# Computed CDR3 Variants of a Nanobody Against a DUF2188 Domain-Containing Protein

The target is a DUF2188 domain-containing protein from Bacteroidota.

Target sequence: MRRFHLTPVFQFWLLKEDGDKTSYKVFKTNKKIAIKKCAEELNLLGSGVSLIIHKRDGKFQEERTYPRKADPKSSPG

Starting nanobody sequence: QVQLVESGGGSVQPGESLRLSCQASGRTFSSMTMAWYRQAPGKQRELVARIDTRGATTYGDSAWGRFTISRDNTRNTVYLQMTSLNVEDTAVYYCNGVLWDPDDPETADVYWGRGTQVTVSS

The structures described here, and every effect on binding, are inferences from computation; none was observed in an experiment.

## 1. V110H

The first variant replaced V110 of the binder with histidine, and it was predicted to bind worse than the reference, which at this point was the starting design. Residues are numbered sequentially along each chain. V110 sits late in CDR3, the binder's third hypervariable loop. In the reference its backbone hydrogen-bonded with the backbone of target Y24, and its side chain rested against the same tyrosine, which lies in a strand. H110 kept both contacts and also touched target V26, while binder W112 gained packing on Y24. The contacts therefore do not account for the loss. One possible reason is that histidine is more polar than valine and so suits a hydrophobic contact less well. The reference was unchanged.

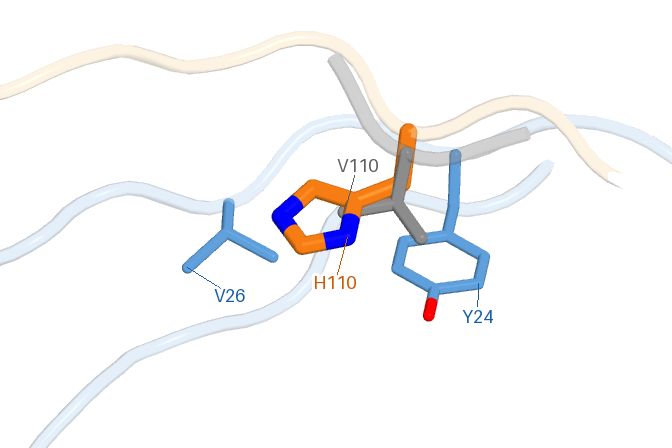
Close-up of V110H with target residues Y24 and V26, showing the old side chain in gray, the new one in orange and the target in blue. Only one of the repeated predictions is pictured each time, with dashes for its possible hydrogen bonds; a bond that most other predictions lack is treated as absent in the text.

## 2. Y111S

Next, Y111 was replaced by serine in the starting design, and the variant was predicted to bind about as well as the reference. Y111 is the neighbor of V110 in CDR3, and its aromatic ring lay against S23 of the target. The much smaller S111 made only slight contact with T22 and S23, and binder T107 no longer packed on target K25. Losing a large ring at this position carried no clear predicted cost, which suggests that the tyrosine had contributed little against a small, polar serine. The reference kept Y111.

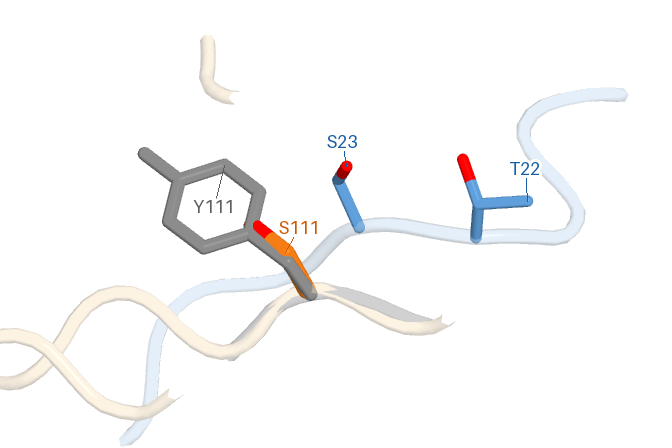
Close-up of Y111S with target residues T22 and S23.

## 3. A108P/Y111N

This variant combined two CDR3 replacements, A108P and Y111N, and was predicted to bind far worse than the reference. In the reference, A108 formed a backbone-to-backbone hydrogen bond with target V26, in the middle of the strand that the loop runs along, and Y111 packed on S23. With both replacements in place, the model gave no binding pose that could be trusted, so the new contacts cannot be described. Proline is a plausible source of the trouble, because it stiffens the chain and has no backbone N–H, which limits its backbone hydrogen bonding. The two changes were not tested separately, however, and the share of each is unknown. Neither was carried forward.

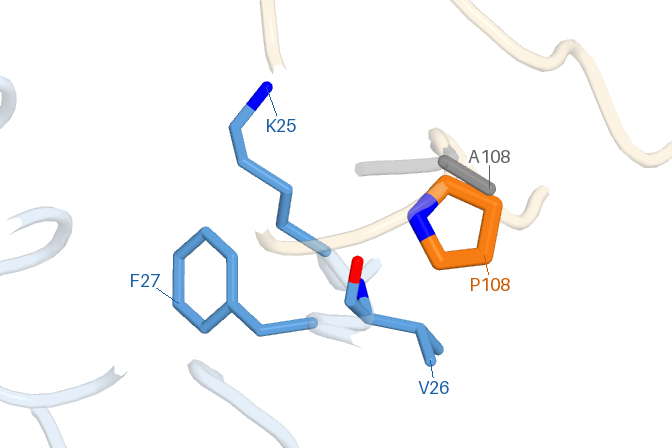
Close-up of A108P, laid onto the earlier design's pose, with target residues K25, V26 and F27.

## 4. E106Q/Y111Q

Two glutamines were introduced together, E106Q and Y111Q, and this variant was predicted to bind better than the reference. E106 had paired with target K28 through the backbone and packed on T29, both in a loop of the target. Q106 kept those contacts and added a hydrogen bond from its side chain to the backbone of K28. At the other position, the packing of Y111 on S23 gave way to hydrogen bonds from Q111 to T22 and S23. Binder W112, a framework residue just past CDR3, also gained packing on Y24. Glutamine is polar and uncharged, and the additional hydrogen bonds may have helped, but the gain cannot be divided between the two replacements. Both were carried forward, and the design with Q106 and Q111 became the new reference.

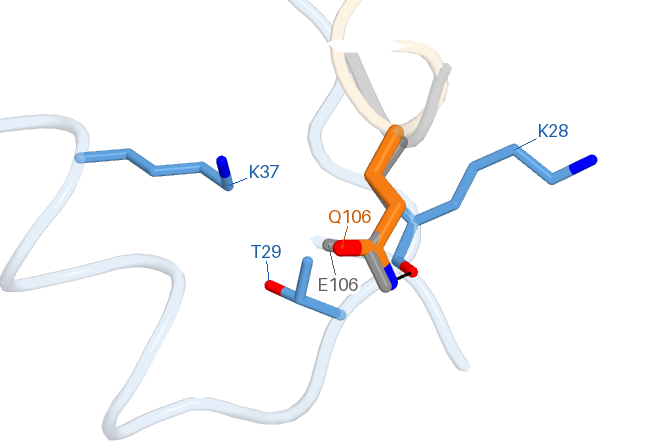
Close-up of E106Q with target residues K28, T29 and K37.

## 5. D104Y

In the updated reference, D104 was replaced by tyrosine, and the variant was predicted to bind worse. D104 lies in the first half of the contacting stretch of CDR3, where its negative charge formed a salt bridge with K37, a lysine in a helix of the target. Y104 instead packed on T29 and K37, and Q106 gained packing on K28. The variant thus touched more of the target's surface but gave up the charge pair. The likely reason for the weaker prediction is that an uncharged ring does not replace a negative charge opposite a lysine. D104 was retained.

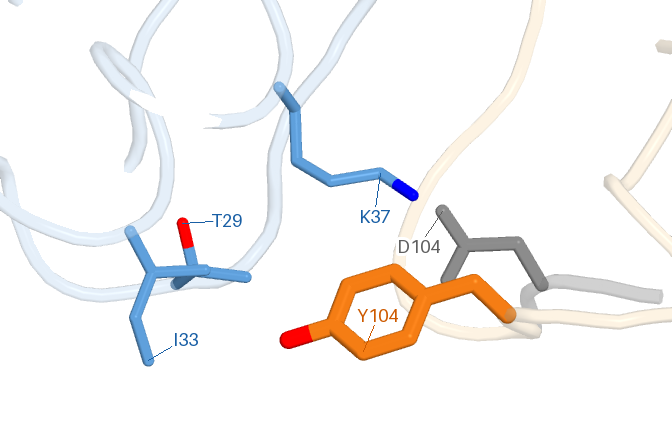
Close-up of D104Y with target residues T29, I33 and K37.

## 6. W100I

Replacing W100, near the start of CDR3, with isoleucine gave a variant that was predicted to bind better than the reference. The large tryptophan had packed on target K28. The smaller I100 held no steady contact with the target at all. Elsewhere, Q106 gained packing on K28, and D109 added packing on K25 to the salt bridge it already had there. The side chain that changed therefore lost its own contact while two neighbors in the loop gained some. A cautious inference is that the bulk of tryptophan was not needed beside K28, and that a smaller residue left the rest of the loop better placed. I100 was carried into the new reference.

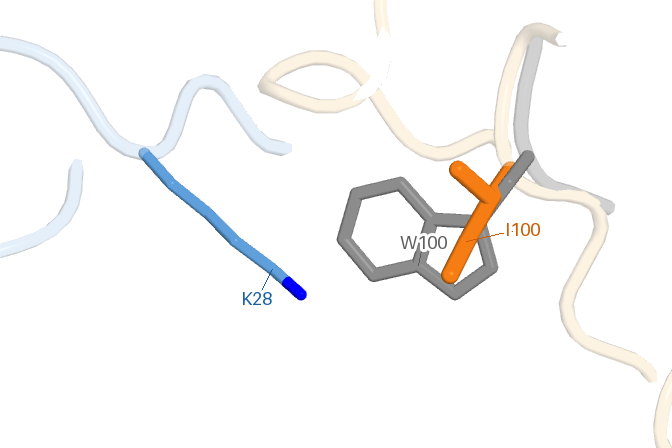
Close-up of W100I with target residue K28.

## 7. D109H

The next replacement, D109H, was made in the reference containing I100, and the result was predicted to bind better. D109 had both packed on target K25 and formed a salt bridge with it. H109 kept the packing but not the salt bridge. W112 gained packing on T22, while Q106 lost its side-chain hydrogen bond to the backbone of K28 and its packing on that lysine. On paper the variant gave up more contacts than it gained, so the listed contacts do not explain the improvement. At most, the result suggests that a negative charge was not essential opposite K25, even though the target residue is positively charged. H109 was kept, and this design became the reference.

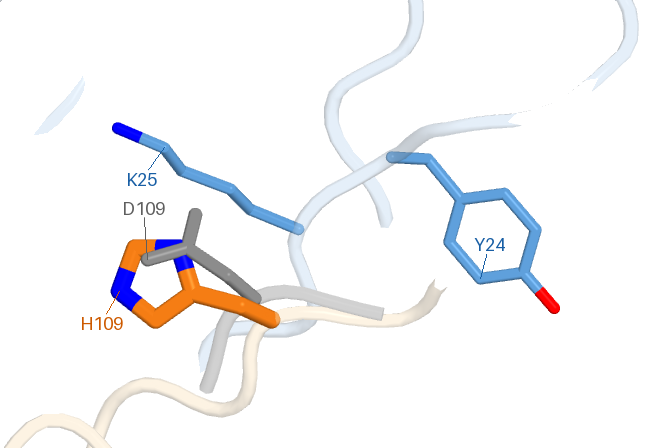
Close-up of D109H with target residues Y24 and K25.

## 8. D104E

D104 was then replaced by glutamate, which carries the same charge on a longer side chain, and the variant was predicted to bind worse than the reference. E104 still formed the salt bridge with target K37. Q106 regained both its side-chain hydrogen bond to the backbone of K28 and its packing there. Since the charge pair survived and other contacts were added, the list of contacts gives no direct cause. The difference between the two acids is length, so the shorter aspartate may simply fit better in this part of the interface. D104 stayed in the reference.

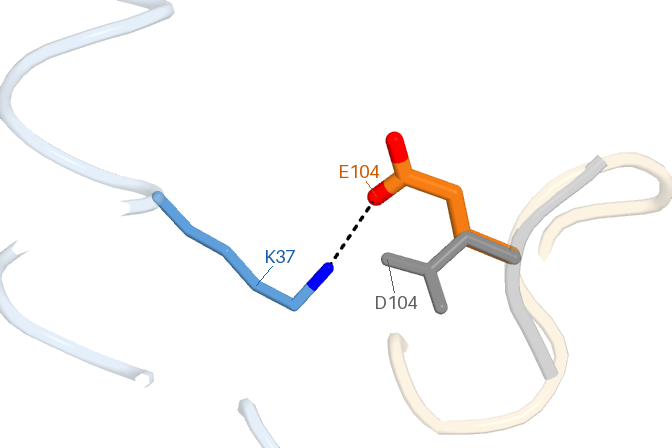
Close-up of D104E with target residue K37.

## 9. Q106E

With Q106E, the glutamine at position 106 was returned to the glutamate of the starting design, and the variant was predicted to bind about as well as the reference. E106 preserved the backbone pairing with target K28 and the packing on T29, and it added a salt bridge with K37. That extra charge pair brought no clear predicted benefit. A reasonable inference is that K37 was already served by D104, leaving little for a second acid to add. Q106 remained in the reference.

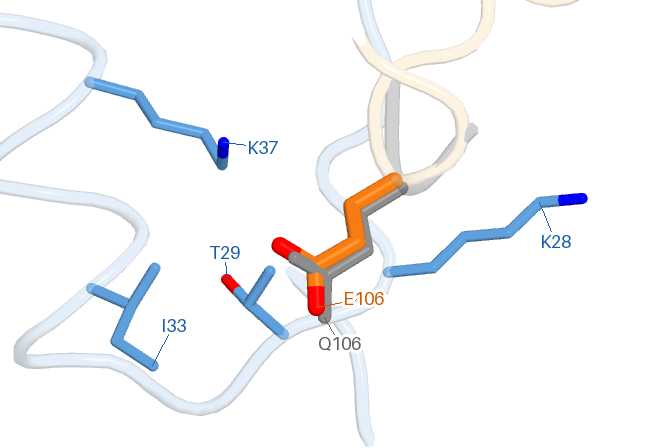
Close-up of Q106E with target residues K28, T29, I33 and K37.

## 10. T107Y/H109E

This variant joined T107Y and H109E, two replacements in the middle of the contacting stretch of CDR3, and was predicted to bind far worse than the reference. T107 had packed on F27 in the target's strand. Y107 packed on both K25 and F27 and hydrogen-bonded to K25 and E41. E109 packed on K25, as H109 had. Q106 gained packing on K28, and Q111 exchanged its hydrogen bond to S23 for packing on the same residue. The model thus showed more contact alongside a much poorer prediction, and the contacts do not explain it. Tyrosine is far larger than threonine, so crowding is possible, but the pair was not separated. Neither replacement was kept.

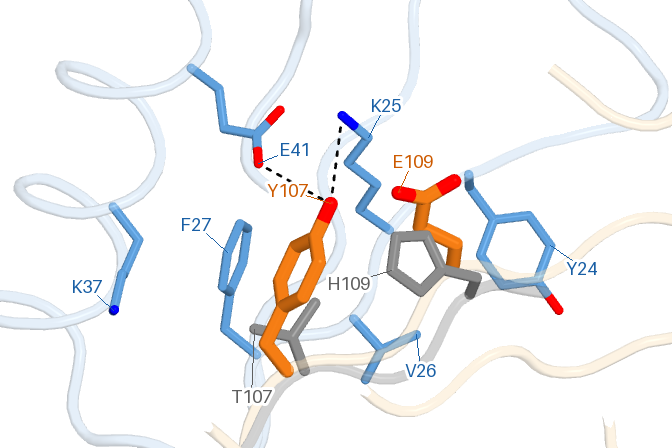
Close-up of T107Y/H109E with target residues Y24, K25, V26, F27, K37 and E41.

## 11. T107N/Q111I

T107N and Q111I were introduced together, and the variant was predicted to bind far worse than the reference. Before the change, T107 packed on target F27, and the Q111 side chain hydrogen-bonded to T22, including its backbone, and to S23. Afterward the model offered no pose firm enough to read contacts from. Asparagine is more polar than threonine and may suit the phenylalanine less, but with two positions altered this remains a guess. The reference kept T107 and Q111.

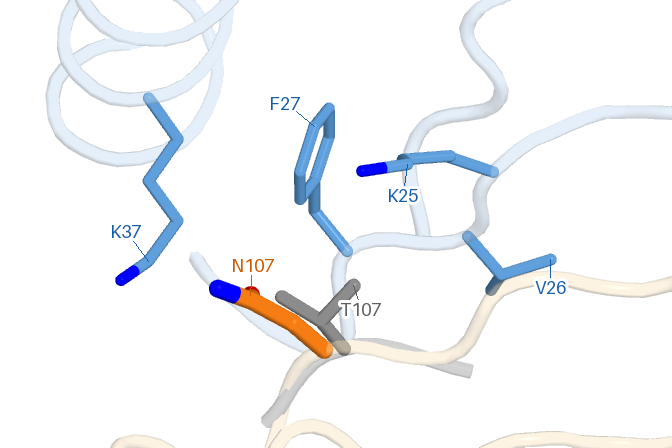
Close-up of T107N with target residues K25, V26, F27 and K37.

## 12. V110I

Isoleucine replaced valine in V110I, and the variant was predicted to bind about as well as the reference. I110 reproduced both contacts of V110: the backbone pairing with target Y24 and the packing on its side chain. The two residues are hydrophobic and both branch next to the backbone, isoleucine being slightly larger. That similarity probably explains why the prediction hardly moved. With no clear gain, V110 stayed in place.

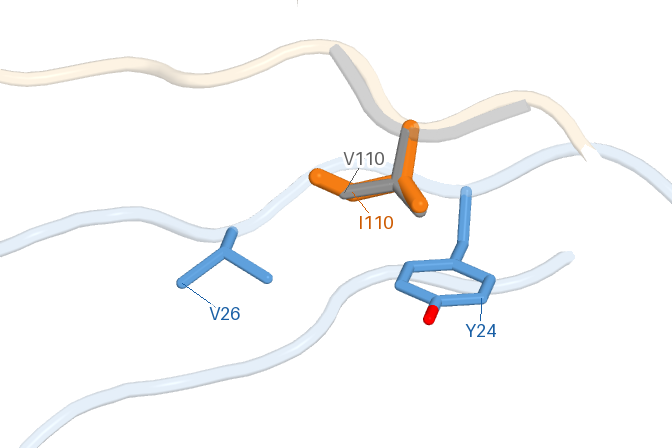
Close-up of V110I with target residues Y24 and V26.

## 13. D104N

Asparagine took the place of aspartate in D104N, and the variant was predicted to bind far worse than the reference. The two side chains are nearly the same size, but asparagine has no charge. The salt bridge between D104 and target K37 disappeared, leaving N104 with only a marginal touch on that lysine. Q106 recovered its side-chain hydrogen bond to the backbone of K28, which evidently did not compensate in the prediction. Because size changed so little, the loss of the negative charge is the likeliest reason. D104 was retained.

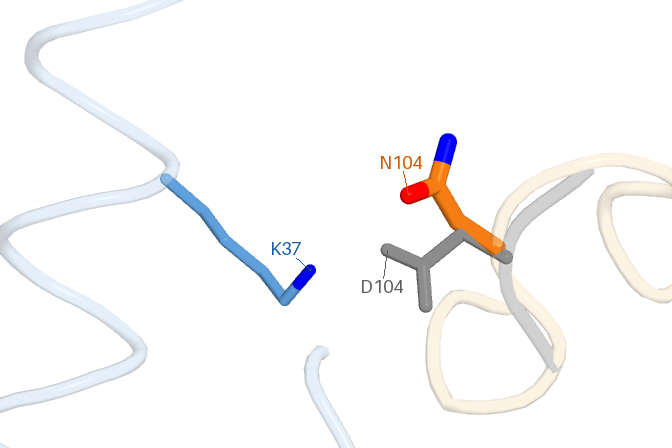
Close-up of D104N with target residue K37.

## 14. T107E/V110E

Two glutamates, T107E and V110E, were placed in CDR3 at once, and the variant was predicted to bind far worse than the reference. T107 had packed on target F27, and V110 had paired with Y24 through the backbone and packed on its side chain. No reliable pose came out of the model for the double replacement, so what became of these contacts is unknown. Glutamate is charged and poorly suited to resting against aromatic residues, which may be the reason at either position or both. The reference did not change.

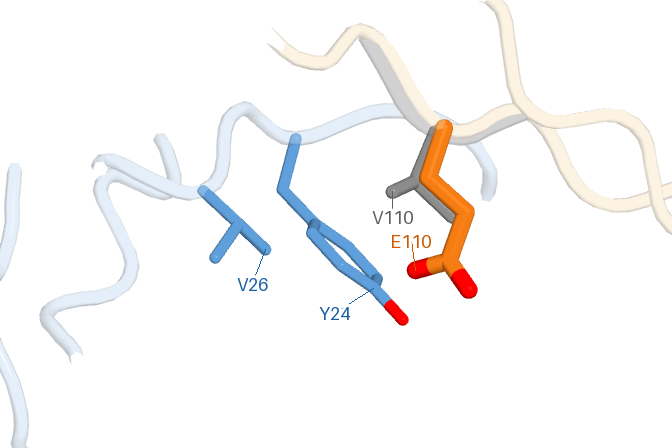
Close-up of V110E, laid onto the earlier design's pose, with target residues Y24 and V26.

## 15. V110L

Leucine was tried at position 110 in V110L, and the variant was predicted to bind worse than the reference. L110 held the backbone hydrogen bond with target Y24 but lost the packing on that residue, while Q111 gained packing on S23. Leucine is as hydrophobic as isoleucine and the same size, but it branches one carbon farther from the backbone. The shape of the side chain, then, seems to matter here as well as its hydrophobic character. V110 was kept.

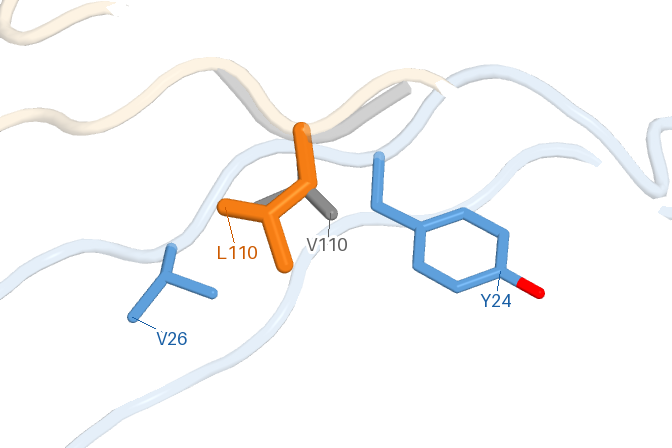
Close-up of V110L with target residues Y24 and V26.

## 16. T107S/Q111N

The paired replacements T107S and Q111N gave a variant that was predicted to bind far worse than the reference. S107 still packed on target F27, as T107 had. N111, one carbon shorter than Q111, lost the hydrogen bonds to T22 and S23 and only grazed those residues. There were gains elsewhere: binder D101 formed a salt bridge with K25, and Q106 hydrogen-bonded through its side chain to the backbone of K28. The lost hydrogen bonds may have contributed, but they seem too small a change to explain so large a drop, and the two replacements were not isolated. Both were dropped.

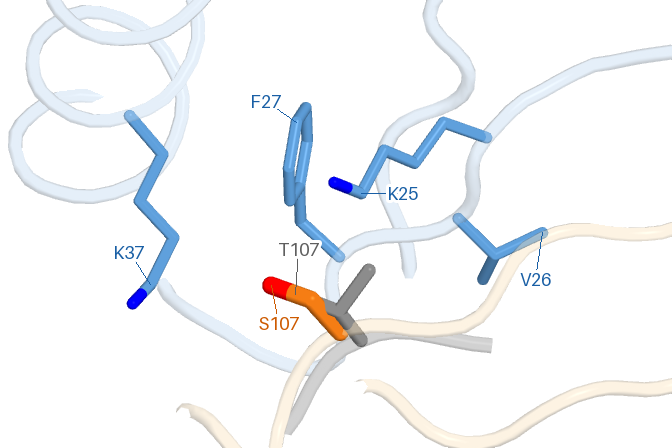
Close-up of T107S with target residues K25, V26, F27 and K37.

## 17. Q111L

Q111L put a hydrophobic leucine where the reference had glutamine, and the variant was predicted to bind about as well as the reference. All of Q111's hydrogen bonds to target T22 and S23 were gone, and L111 packed on S23 instead. W112 also lost its packing on T22. Even so, the prediction barely shifted, which suggests that the side-chain hydrogen bonds at position 111 were replaceable by simple packing. Q111 remained in the reference.

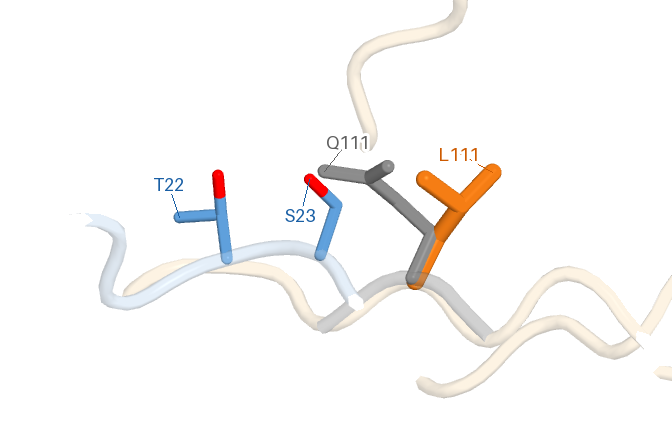
Close-up of Q111L with target residues T22 and S23.

## 18. Q106D/Q111Y

Aspartate and tyrosine were introduced together in Q106D/Q111Y, and the variant was predicted to bind about as well as the reference. D106 maintained the backbone pairing with target K28 and the packing on T29. Y111 packed on S23 in place of the hydrogen bonds that Q111 had made to T22 and S23. The contacts common to both designs at position 106 probably account for some of this tolerance, although opposing effects of the two replacements cannot be excluded. Neither was adopted.

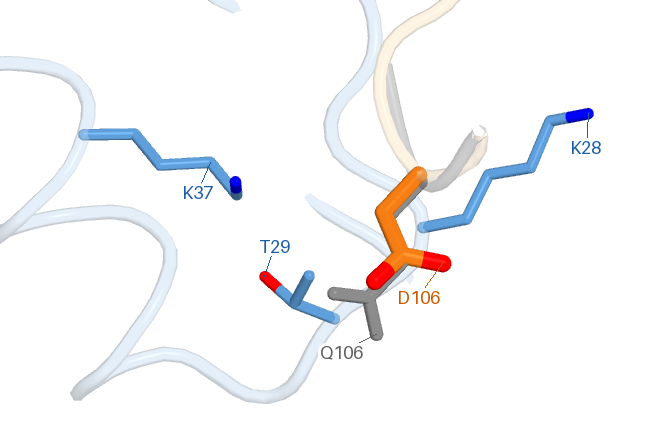
Close-up of Q106D with target residues K28, T29 and K37.

## 19. I100Y

In I100Y, tyrosine replaced the isoleucine near the start of CDR3, and the variant was predicted to bind worse than the reference. I100 had made only a faint contact with target K28, whereas Y100 both packed on that lysine and hydrogen-bonded to it. Q106 also gained a side-chain hydrogen bond to the backbone of K28, but Q111 lost its hydrogen bond to S23. More contact with K28 again failed to bring a better prediction. As with tryptophan at this position, a large aromatic residue appears to cost more than its contact returns. I100 was retained.

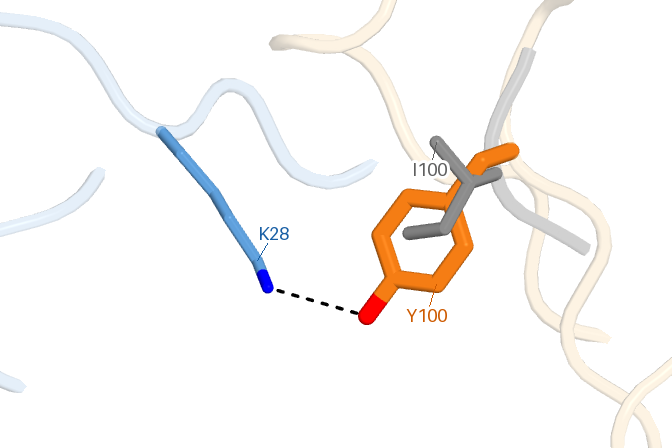
Close-up of I100Y with target residue K28.

## Final design

The best design overall was the one reached with D109H. It differed from the starting nanobody by W100I, E106Q, D109H and Y111Q, and it was predicted to bind far better.

Final nanobody sequence: QVQLVESGGGSVQPGESLRLSCQASGRTFSSMTMAWYRQAPGKQRELVARIDTRGATTYGDSAWGRFTISRDNTRNTVYLQMTSLNVEDTAVYYCNGVLIDPDDPQTAHVQWGRGTQVTVSS

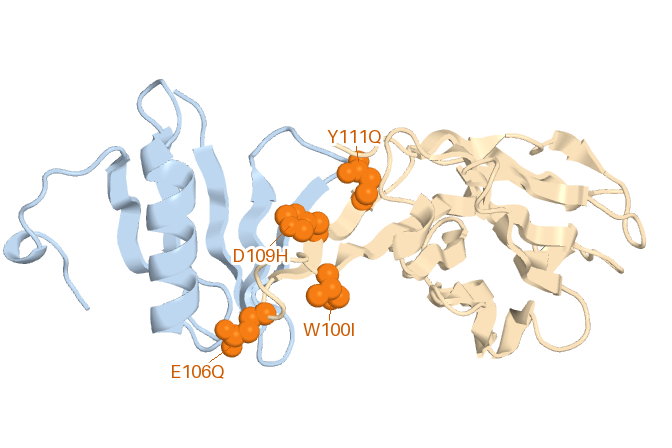
The whole final complex, with the target in pale blue, the binder in pale orange and the side chains that differ from the start as orange spheres.

## What this target wants from a binder

The predictions favor a CDR3 that lies along the target's strand from S23 to F27 and reaches past K28 and T29 to K37 in the helix. Backbone hydrogen bonds from binder positions 106, 108, 110 and 112 to K28, V26, Y24 and T22 form the core of the modelled interface.

Position 104 calls for a short, negatively charged side chain facing K37. Aspartate was favored over glutamate, tyrosine and asparagine, so both charge and length appear to count. Position 110 calls for a hydrophobic residue branched next to the backbone, such as valine or isoleucine, against Y24. Leucine and histidine were predicted to be poorer there, and glutamate was tested only as part of a pair that fared far worse.

Threonine is the safest choice at position 107, against F27. Every variant that changed it was predicted to bind far worse, but each also carried a second replacement, so its own importance is not settled. The same doubt applies to proline at position 108, although a residue that allows normal backbone pairing is the sensible choice.

Positions 106 and 111 were more forgiving. Glutamine, glutamate and probably aspartate were tolerated at 106. At 111, glutamine and leucine gave similar predictions, while asparagine and isoleucine appeared only in pairs that did badly. At position 100, isoleucine was favored over large aromatics, even though those touched K28 more. At 109, histidine was favored over aspartate opposite K25, for reasons the contacts do not show.

The broader lesson is that added contacts did not reliably bring better predicted binding. For this target, the predictions favor protecting the backbone pairing, the D104 charge and the compact hydrophobic residue at 110 before seeking new contacts with the lysines.